# Mutating a minibinder against an acyl carrier protein

The target is an acyl carrier protein from an unclassified Micromonospora.

Target sequence: MRMTITEEVQQQIAAVCEVGLEEIDLAARLSDLPHMDSLRFVELVAWARDRWQIDLRWNTLLDVQTGHAFVDLIEAARGRDLPEQRPHPSPDLRPGL

Starting binder: SMKEKYLKKIYENLVSWGISEEKAKSFVKIVKEFETSEERVKELLEVIESGKAKEELKKLFDN

Folding the sequences together gives this model.
Amino acid sequence: MRMTITEEVQQQIAAVCEVGLEEIDLAARLSDLPHMDSLRFVELVAWARDRWQIDLRWNTLLDVQTGHAFVDLIEAARGRDLPEQRPHPSPDLRPGL
Amino acid sequence: SMKEKYLKKIYENLVSWGISEEKAKSFVKIVKEFETSEERVKELLEVIESGKAKEELKKLFDN
């Protein structure tokens, strides 16, 4: 079945933070989520860029405070970026944490 | 404070990798949002100095 972007982001945040899905409140500040840190956030951004082949620009990421805001940013990027170019190698998904 | 000293070292590492000063300052803002204690900032600095996160962090600024 097809998951919504919101559902996929919540699931990925739970995976990155290594907690159960029920522990992730998308209305909470990302920095308040269990085990969330700056490198896990970077990994989350890399995942989203690859998952939807979108251009999540670093300067817009500074304003993301919640999981919902992150979803909104992804949705905005998808609506703007109808990409002809996907020159991305496979990302290194092993975090340095 | 030691927290600010660690943040400065994080900044200096990124710049030494060729990341612009503007982008390095932006990353320090991200660090401040997520690493609220001195201990956590120190742990991040240790990871950065190890070089393990270098390629991932440089990719953050590809866009």
């Amino acid at each position: 079945m097809r998951m919504t972007i919101t559902e996929e982001v919540q699931q990925q945040i739970a995976a990155v933070c290594e907690v159960g899905l029920e522990e992730i409140d998308l209305a909470a500040r990302l920095s308040d989520l269990p085990h969330m840190d700056s490198l896990r956030f970077v990994e989350l951004v890399a995942w989203a860029r690859d998952r939807w082949q979108i251009d999540l620009r670093w300067n817009t990421l500074l304003d993301v405070q919640t999981g919902h805001a992150f979803v909104d940013l992804i949705e905005a990027a998808r609506g703007r970026d109808l990409p002809e170019q996907r020159p991305h190698p496979s990302p290194d998904l092993r975090p340095g944490l | 404070s030691m927290k600010e000293k660690y943040l400065k070292k994080i900044y200096e590492n990124l710049v030494s990798w060729g990341i612009s000063e503007e982008k390095a300052k932006s990353f320090v803002k991200i660090v401040k949002e997520f690493e609220t204690s001195e201990e956590r900032v120190k742990e991040l600095l240790e990871v950065i100095e190890s070089g393990k996160a270098k390629e991932e962090l440089k990719k953050l600024f590809d866009n």

Every structure and binding outcome here is predicted by computation, not measured.

## I30W/F34R

Predicted engagement of the target by the I30W/F34R variant wanes sharply. In the starting binder's second helix, I30 touches target L62, while F34 nestles among target L30, S31, M36, D37, S38 and F41. The variant cannot be placed reliably, perhaps because added bulk and charge disrupt this packing. The starting sequence remains the working design.

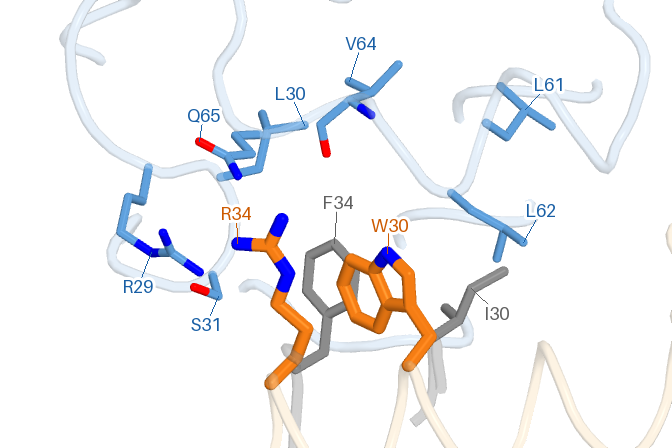
I30W/F34R overlaid on the earlier pose near target L30, S31 and L62, with old side chains gray, new ones orange and target residues blue. In every panel, a dashed line is a polar contact in that particular model; the text follows the consensus of the predictions, so the two can differ.

## K23R/L60I

The K23R/L60I variant is predicted to perform far worse than the working design. Binder K23 lies against target W58, and L60, in helix 4, makes a backbone hydrogen bond to target R49. These contacts do not explain why such conservative mutations leave no dependable pose.

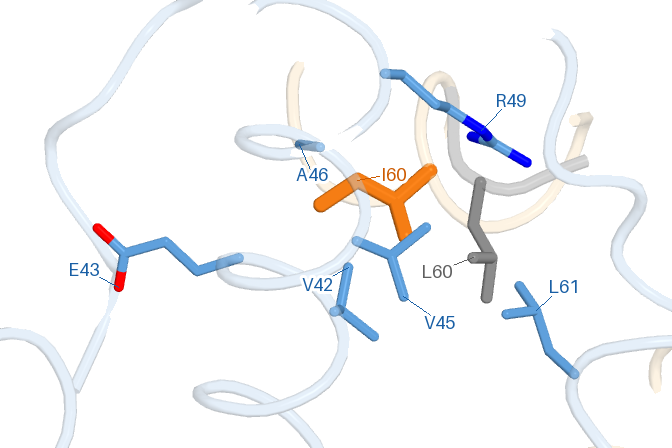
L60I overlaid on the earlier pose near target V42, V45 and R49.

## E35D/L57M/N63Q

With E35D/L57M/N63Q, the binder's predicted affinity falls. Its loop residue D35 keeps the hydrogen bonds to target S38, but M57 loses leucine's packing against target L39 and V42. At the C-terminus, Q63 trades a hydrogen bond to target D55 for contact with R49. These losses seem to outweigh new packing of binder L60 against target R49 and W58.

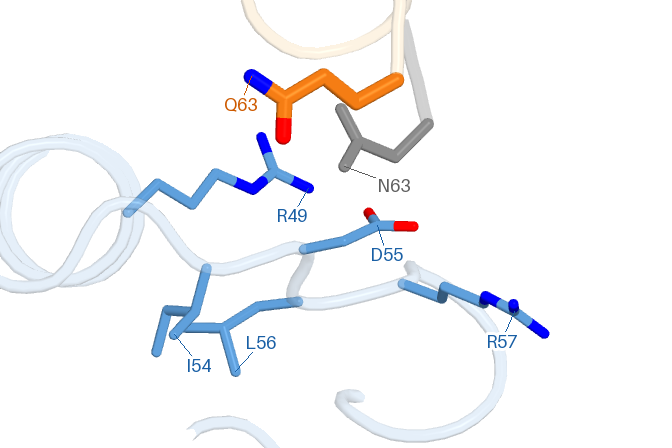
N63Q with target R49 and D55.

## V31Q/R40M

The V31Q/R40M form is expected to grip the target far less tightly. Binder V31 only grazes target S38, whereas R40, in helix 3, hydrogen-bonds to the backbone of target M36. Methionine's side chain cannot donate that bond, which may contribute to the lack of a credible pose.

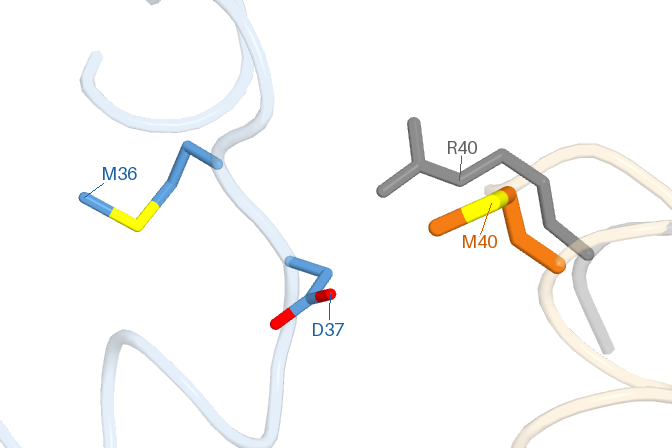
R40M overlaid on the earlier pose beside target M36 and D37.

## E33Y/F34T/L60W

The sequence containing E33Y/F34T/L60W is predicted to bind much more loosely. Tyrosine cannot keep binder E33's salt bridge to target R29, threonine offers little of F34's packing surface, and tryptophan adds bulk near target R49. Any of these could matter, and the modelled placement is too uncertain to tell.

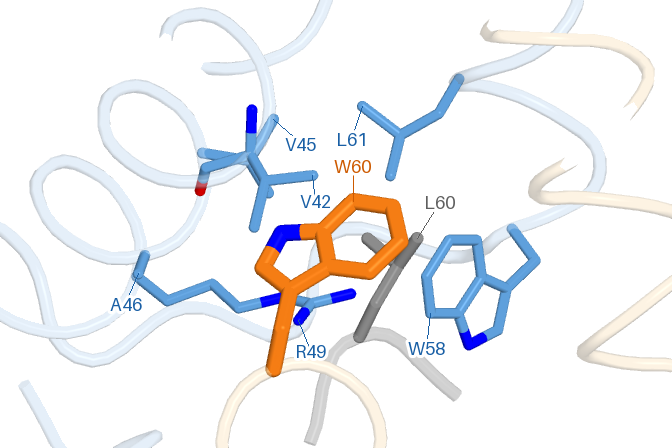
L60W with target V45, R49 and W58.

## E33N/F34R

Modelled engagement by the E33N/F34R variant persists about unchanged. The binder sits differently, however: N33 loses the salt bridge to target R29, while R34 lies against target V42 and A46 and pairs with target E43. The new charge pair may offset the losses, but the mutations are not carried forward.

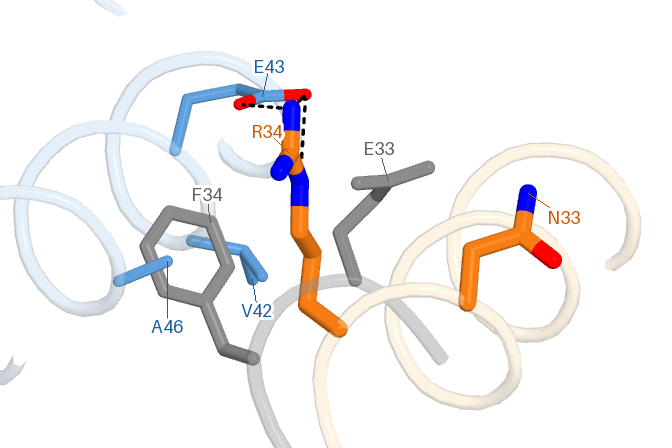
E33N/F34R near target V42, E43 and A46, with the old binder overlaid on the new pose.

## S16K/F34L

The S16K/F34L variant is computed to perform far worse than the working design. Binder position 16, in helix 1, has no lasting target contact before or after. The pose changes, bringing binder L34 against target V42 and A46. Unlike arginine, leucine cannot pair with target E43, which may leave the lost phenylalanine packing uncompensated.

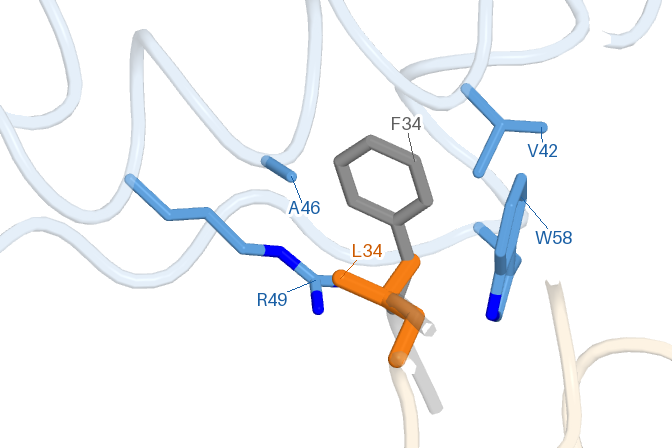
F34L near target V42 and A46, with the old binder overlaid on the new pose.

## I30Y/E35L

Through I30Y/E35L, predicted affinity drops steeply. Leucine removes the binder carboxylate that hydrogen-bonds to target S38, and tyrosine puts a large ring where isoleucine meets target L62. No trustworthy pose emerges, so lost bonding and crowding are only plausible causes.

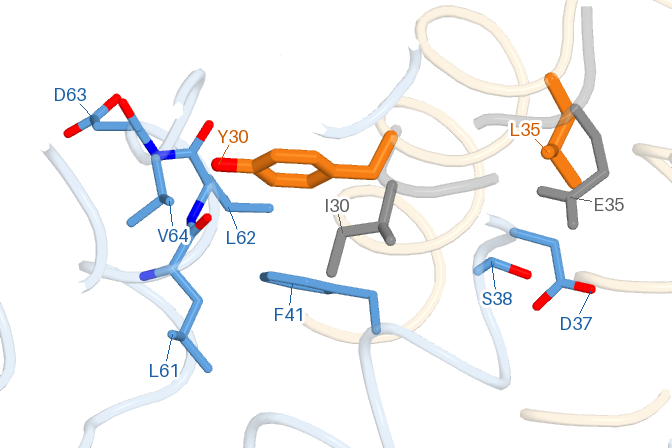
I30Y/E35L overlaid on the earlier pose near target D37, S38 and L62.

## V47A/N63E

The V47A/N63E form is predicted to grip less tightly. Binder A47 no longer reaches target L39. E63 gains a salt bridge to target R49, but loses the hydrogen bond to target D55 and brings a like charge beside it. Extra packing of binder L60 against target V45 and W58 apparently does not compensate.

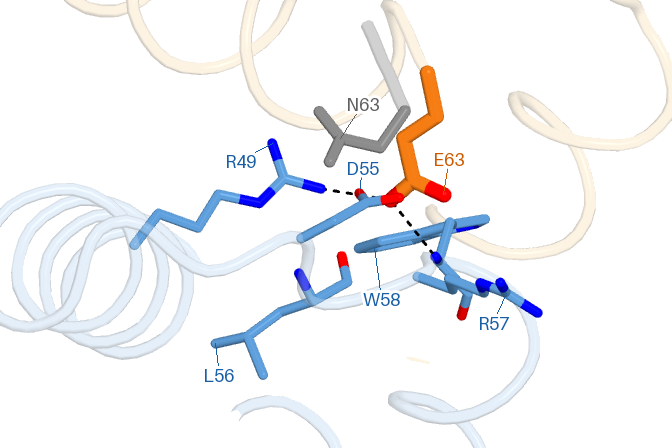
N63E with target R49 and D55.

## I30L/E56L/F61L

The sequence containing I30L/E56L/F61L is predicted to bind more tightly. Binder residue 30 switches from target L62 to the aromatic F41 and W58. In helix 4, binder L56 still meets target V42, now without a charge against that nonpolar side chain, and binder L61 keeps contact with target W58.

Nearby, binder S26 exchanges packing for a hydrogen bond to target W58, F27 settles against that same ring, and L60 reaches target V45. A better hydrophobic fit seems likely, though no single mutation can be credited. This becomes the working design.

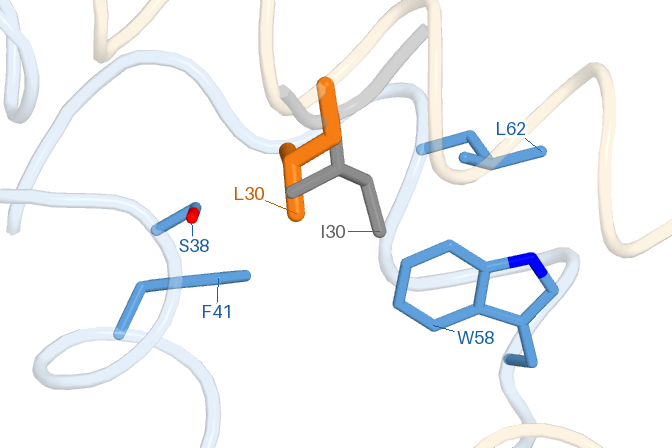
I30L with target F41, W58 and L62.

## K23L/L44Y

Computed engagement by the K23L/L44Y variant wanes greatly. Binder K23 now only brushes target W58, while L44, in helix 3, rests against target L39. Tyrosine may be too large there, but without a reliable pose that remains conjecture.

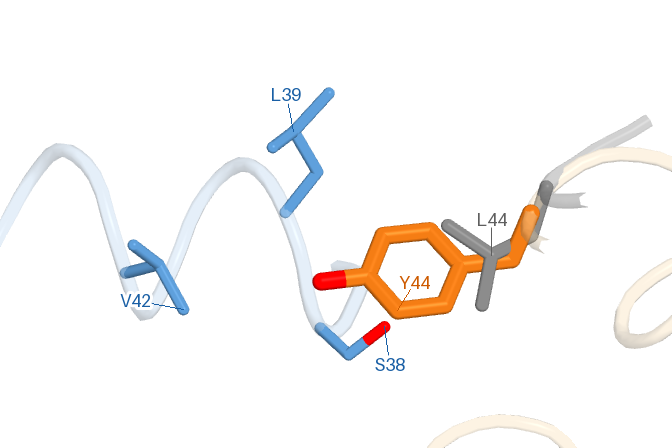
L44Y with target S38, L39 and V42.

## S26A/E35N

The S26A/E35N variant is expected to perform far worse than the working design. Alanine lacks the binder hydroxyl that bonds to target W58, and asparagine shortens and neutralizes the side chain serving target S38. Weakening these polar anchors could explain why no convincing pose appears.

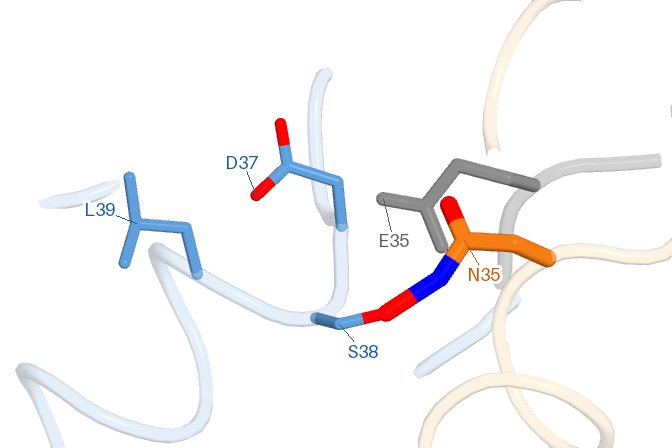
E35N with target D37, S38 and L39.

## F27L/L30E/L44G

When the binder carries F27L/L30E/L44G, its predicted affinity plunges. It loses a ring against target W58, gains a charge where leucine meets target F41 and W58, and drops a side chain facing target L39. Glycine may also loosen helix 3. The pose is uncertain, but lost hydrophobic packing is a reasonable reading.

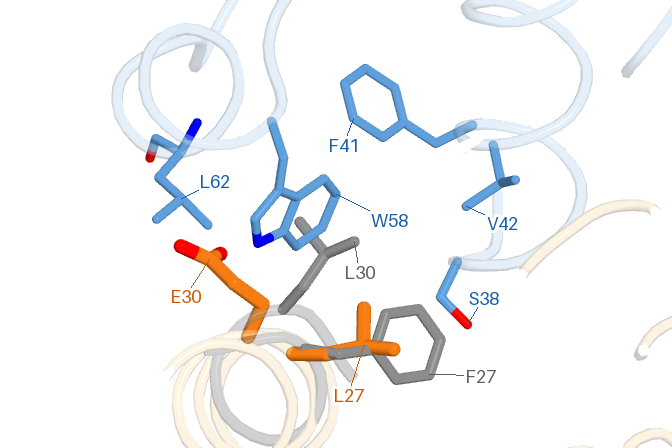
F27L/L30E overlaid on the earlier pose near target F41 and W58.

## K29S/K59A

The K29S/K59A form is predicted to grip more tightly. Binder position 29 makes no persistent target contact, and position 59 only skims target R49, both before and after, so the contacts do not explain the gain. Removing positive charge might ease repulsion from target arginines. Both mutations join the working design.

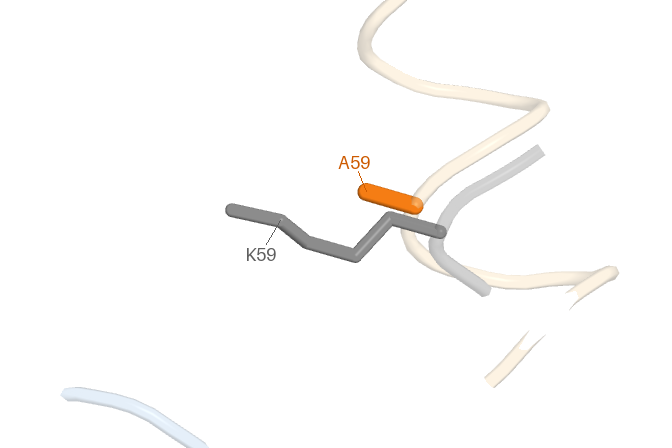
K59A, with no target residue close enough to draw.

## E33S/R40Y

The sequence containing E33S/R40Y is modelled as binding far more loosely. Binder S33 loses the salt bridge to target R29 and hardly reaches S31. Y40 presses against target D37, which arginine only grazes in the working design. The pose shifts, and binder L44, V47 and L57 all leave target L39, suggesting a cost well beyond the mutated sites.

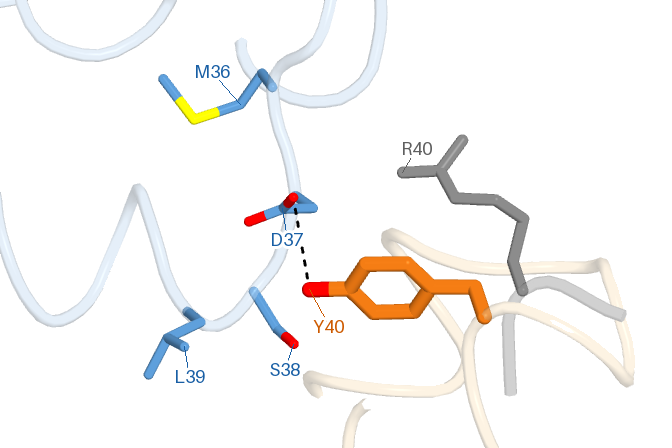
R40Y with target M36, D37 and L39.

## F27K/L30Q

Predicted engagement by the F27K/L30Q variant fades sharply. In the working design, binder F27 and L30 both cover target W58, with L30 also meeting target F41. Charged and polar replacements probably suit these aromatic surfaces poorly, and the variant finds no well-defined placement.

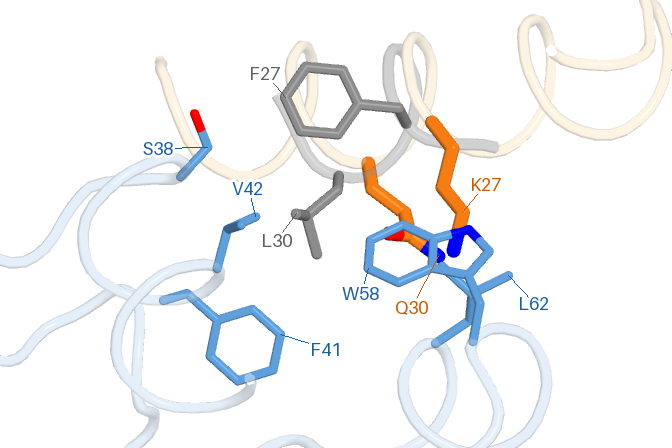
F27K/L30Q overlaid on the earlier pose near target F41 and W58.

## E35D/E43A

The E35D/E43A variant is predicted to perform better than the working design. Binder D35 preserves the hydrogen bonds to the backbone and side chain of target S38, and stays near the like charge of target D37. Binder position 43 has no stable contact either way, and L57 loses target L39, so the contacts offer no clear reason for the gain.

Both mutations are kept. The setback with E35D/L57M/N63Q may therefore stem from L57M or N63Q, although the backgrounds differ and E35D is never tested alone.

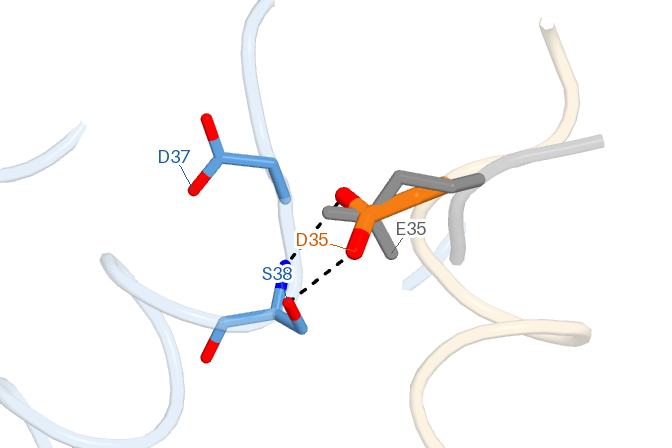
E35D with target D37 and S38.

## What this target wants from a binder

The best design overall carries K29S/I30L/E35D/E43A/E56L/K59A/F61L. It is predicted to bind far better than the start, with a confidently modelled interface.

Final sequence: SMKEKYLKKIYENLVSWGISEEKAKSFVSLVKEFDTSEERVKALLEVIESGKAKELLKALLDN

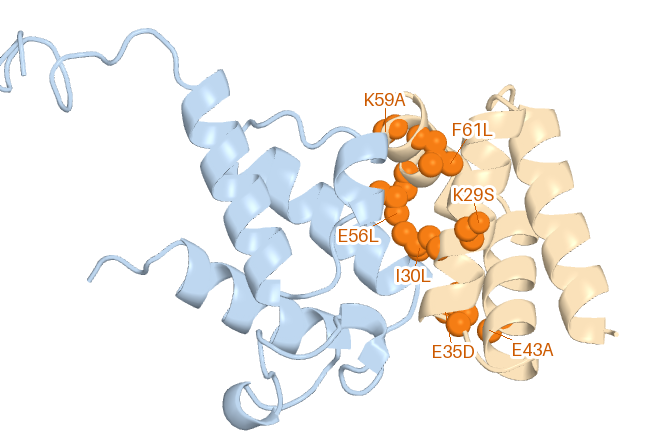
The whole final complex, with the target pale blue, the binder pale orange and side chains that differ from the start as orange spheres.

The predictions favor nonpolar cover for target L39, F41, V42, V45 and W58, supplied by binder F27, V47 and leucines at 30, 56, 57, 60 and 61. In this pose they also favor phenylalanine at binder position 34, against target L30, M36 and F41. Arginine there breaks even only alongside E33N, in another pose.

Around that packing, the favored polar groups are a hydroxyl at binder 26 for target W58, an acid at 33 for target R29, an acid at 35 for target S38, arginine at 40 for the target M36 backbone, and asparagine at 63 for target D55. Binder positions 59 and 60 hold target R49 through backbone hydrogen bonds, and small neutral residues at 29 and 59 are jointly preferred to lysines.

Because every variant combines mutations, each preference is an inference. With that caution, the predictions argue against large aromatic or polar residues at binder position 30, replacing binder F27 or L44, trimming the packing against target L39, and removing the partners of target R29 and S38.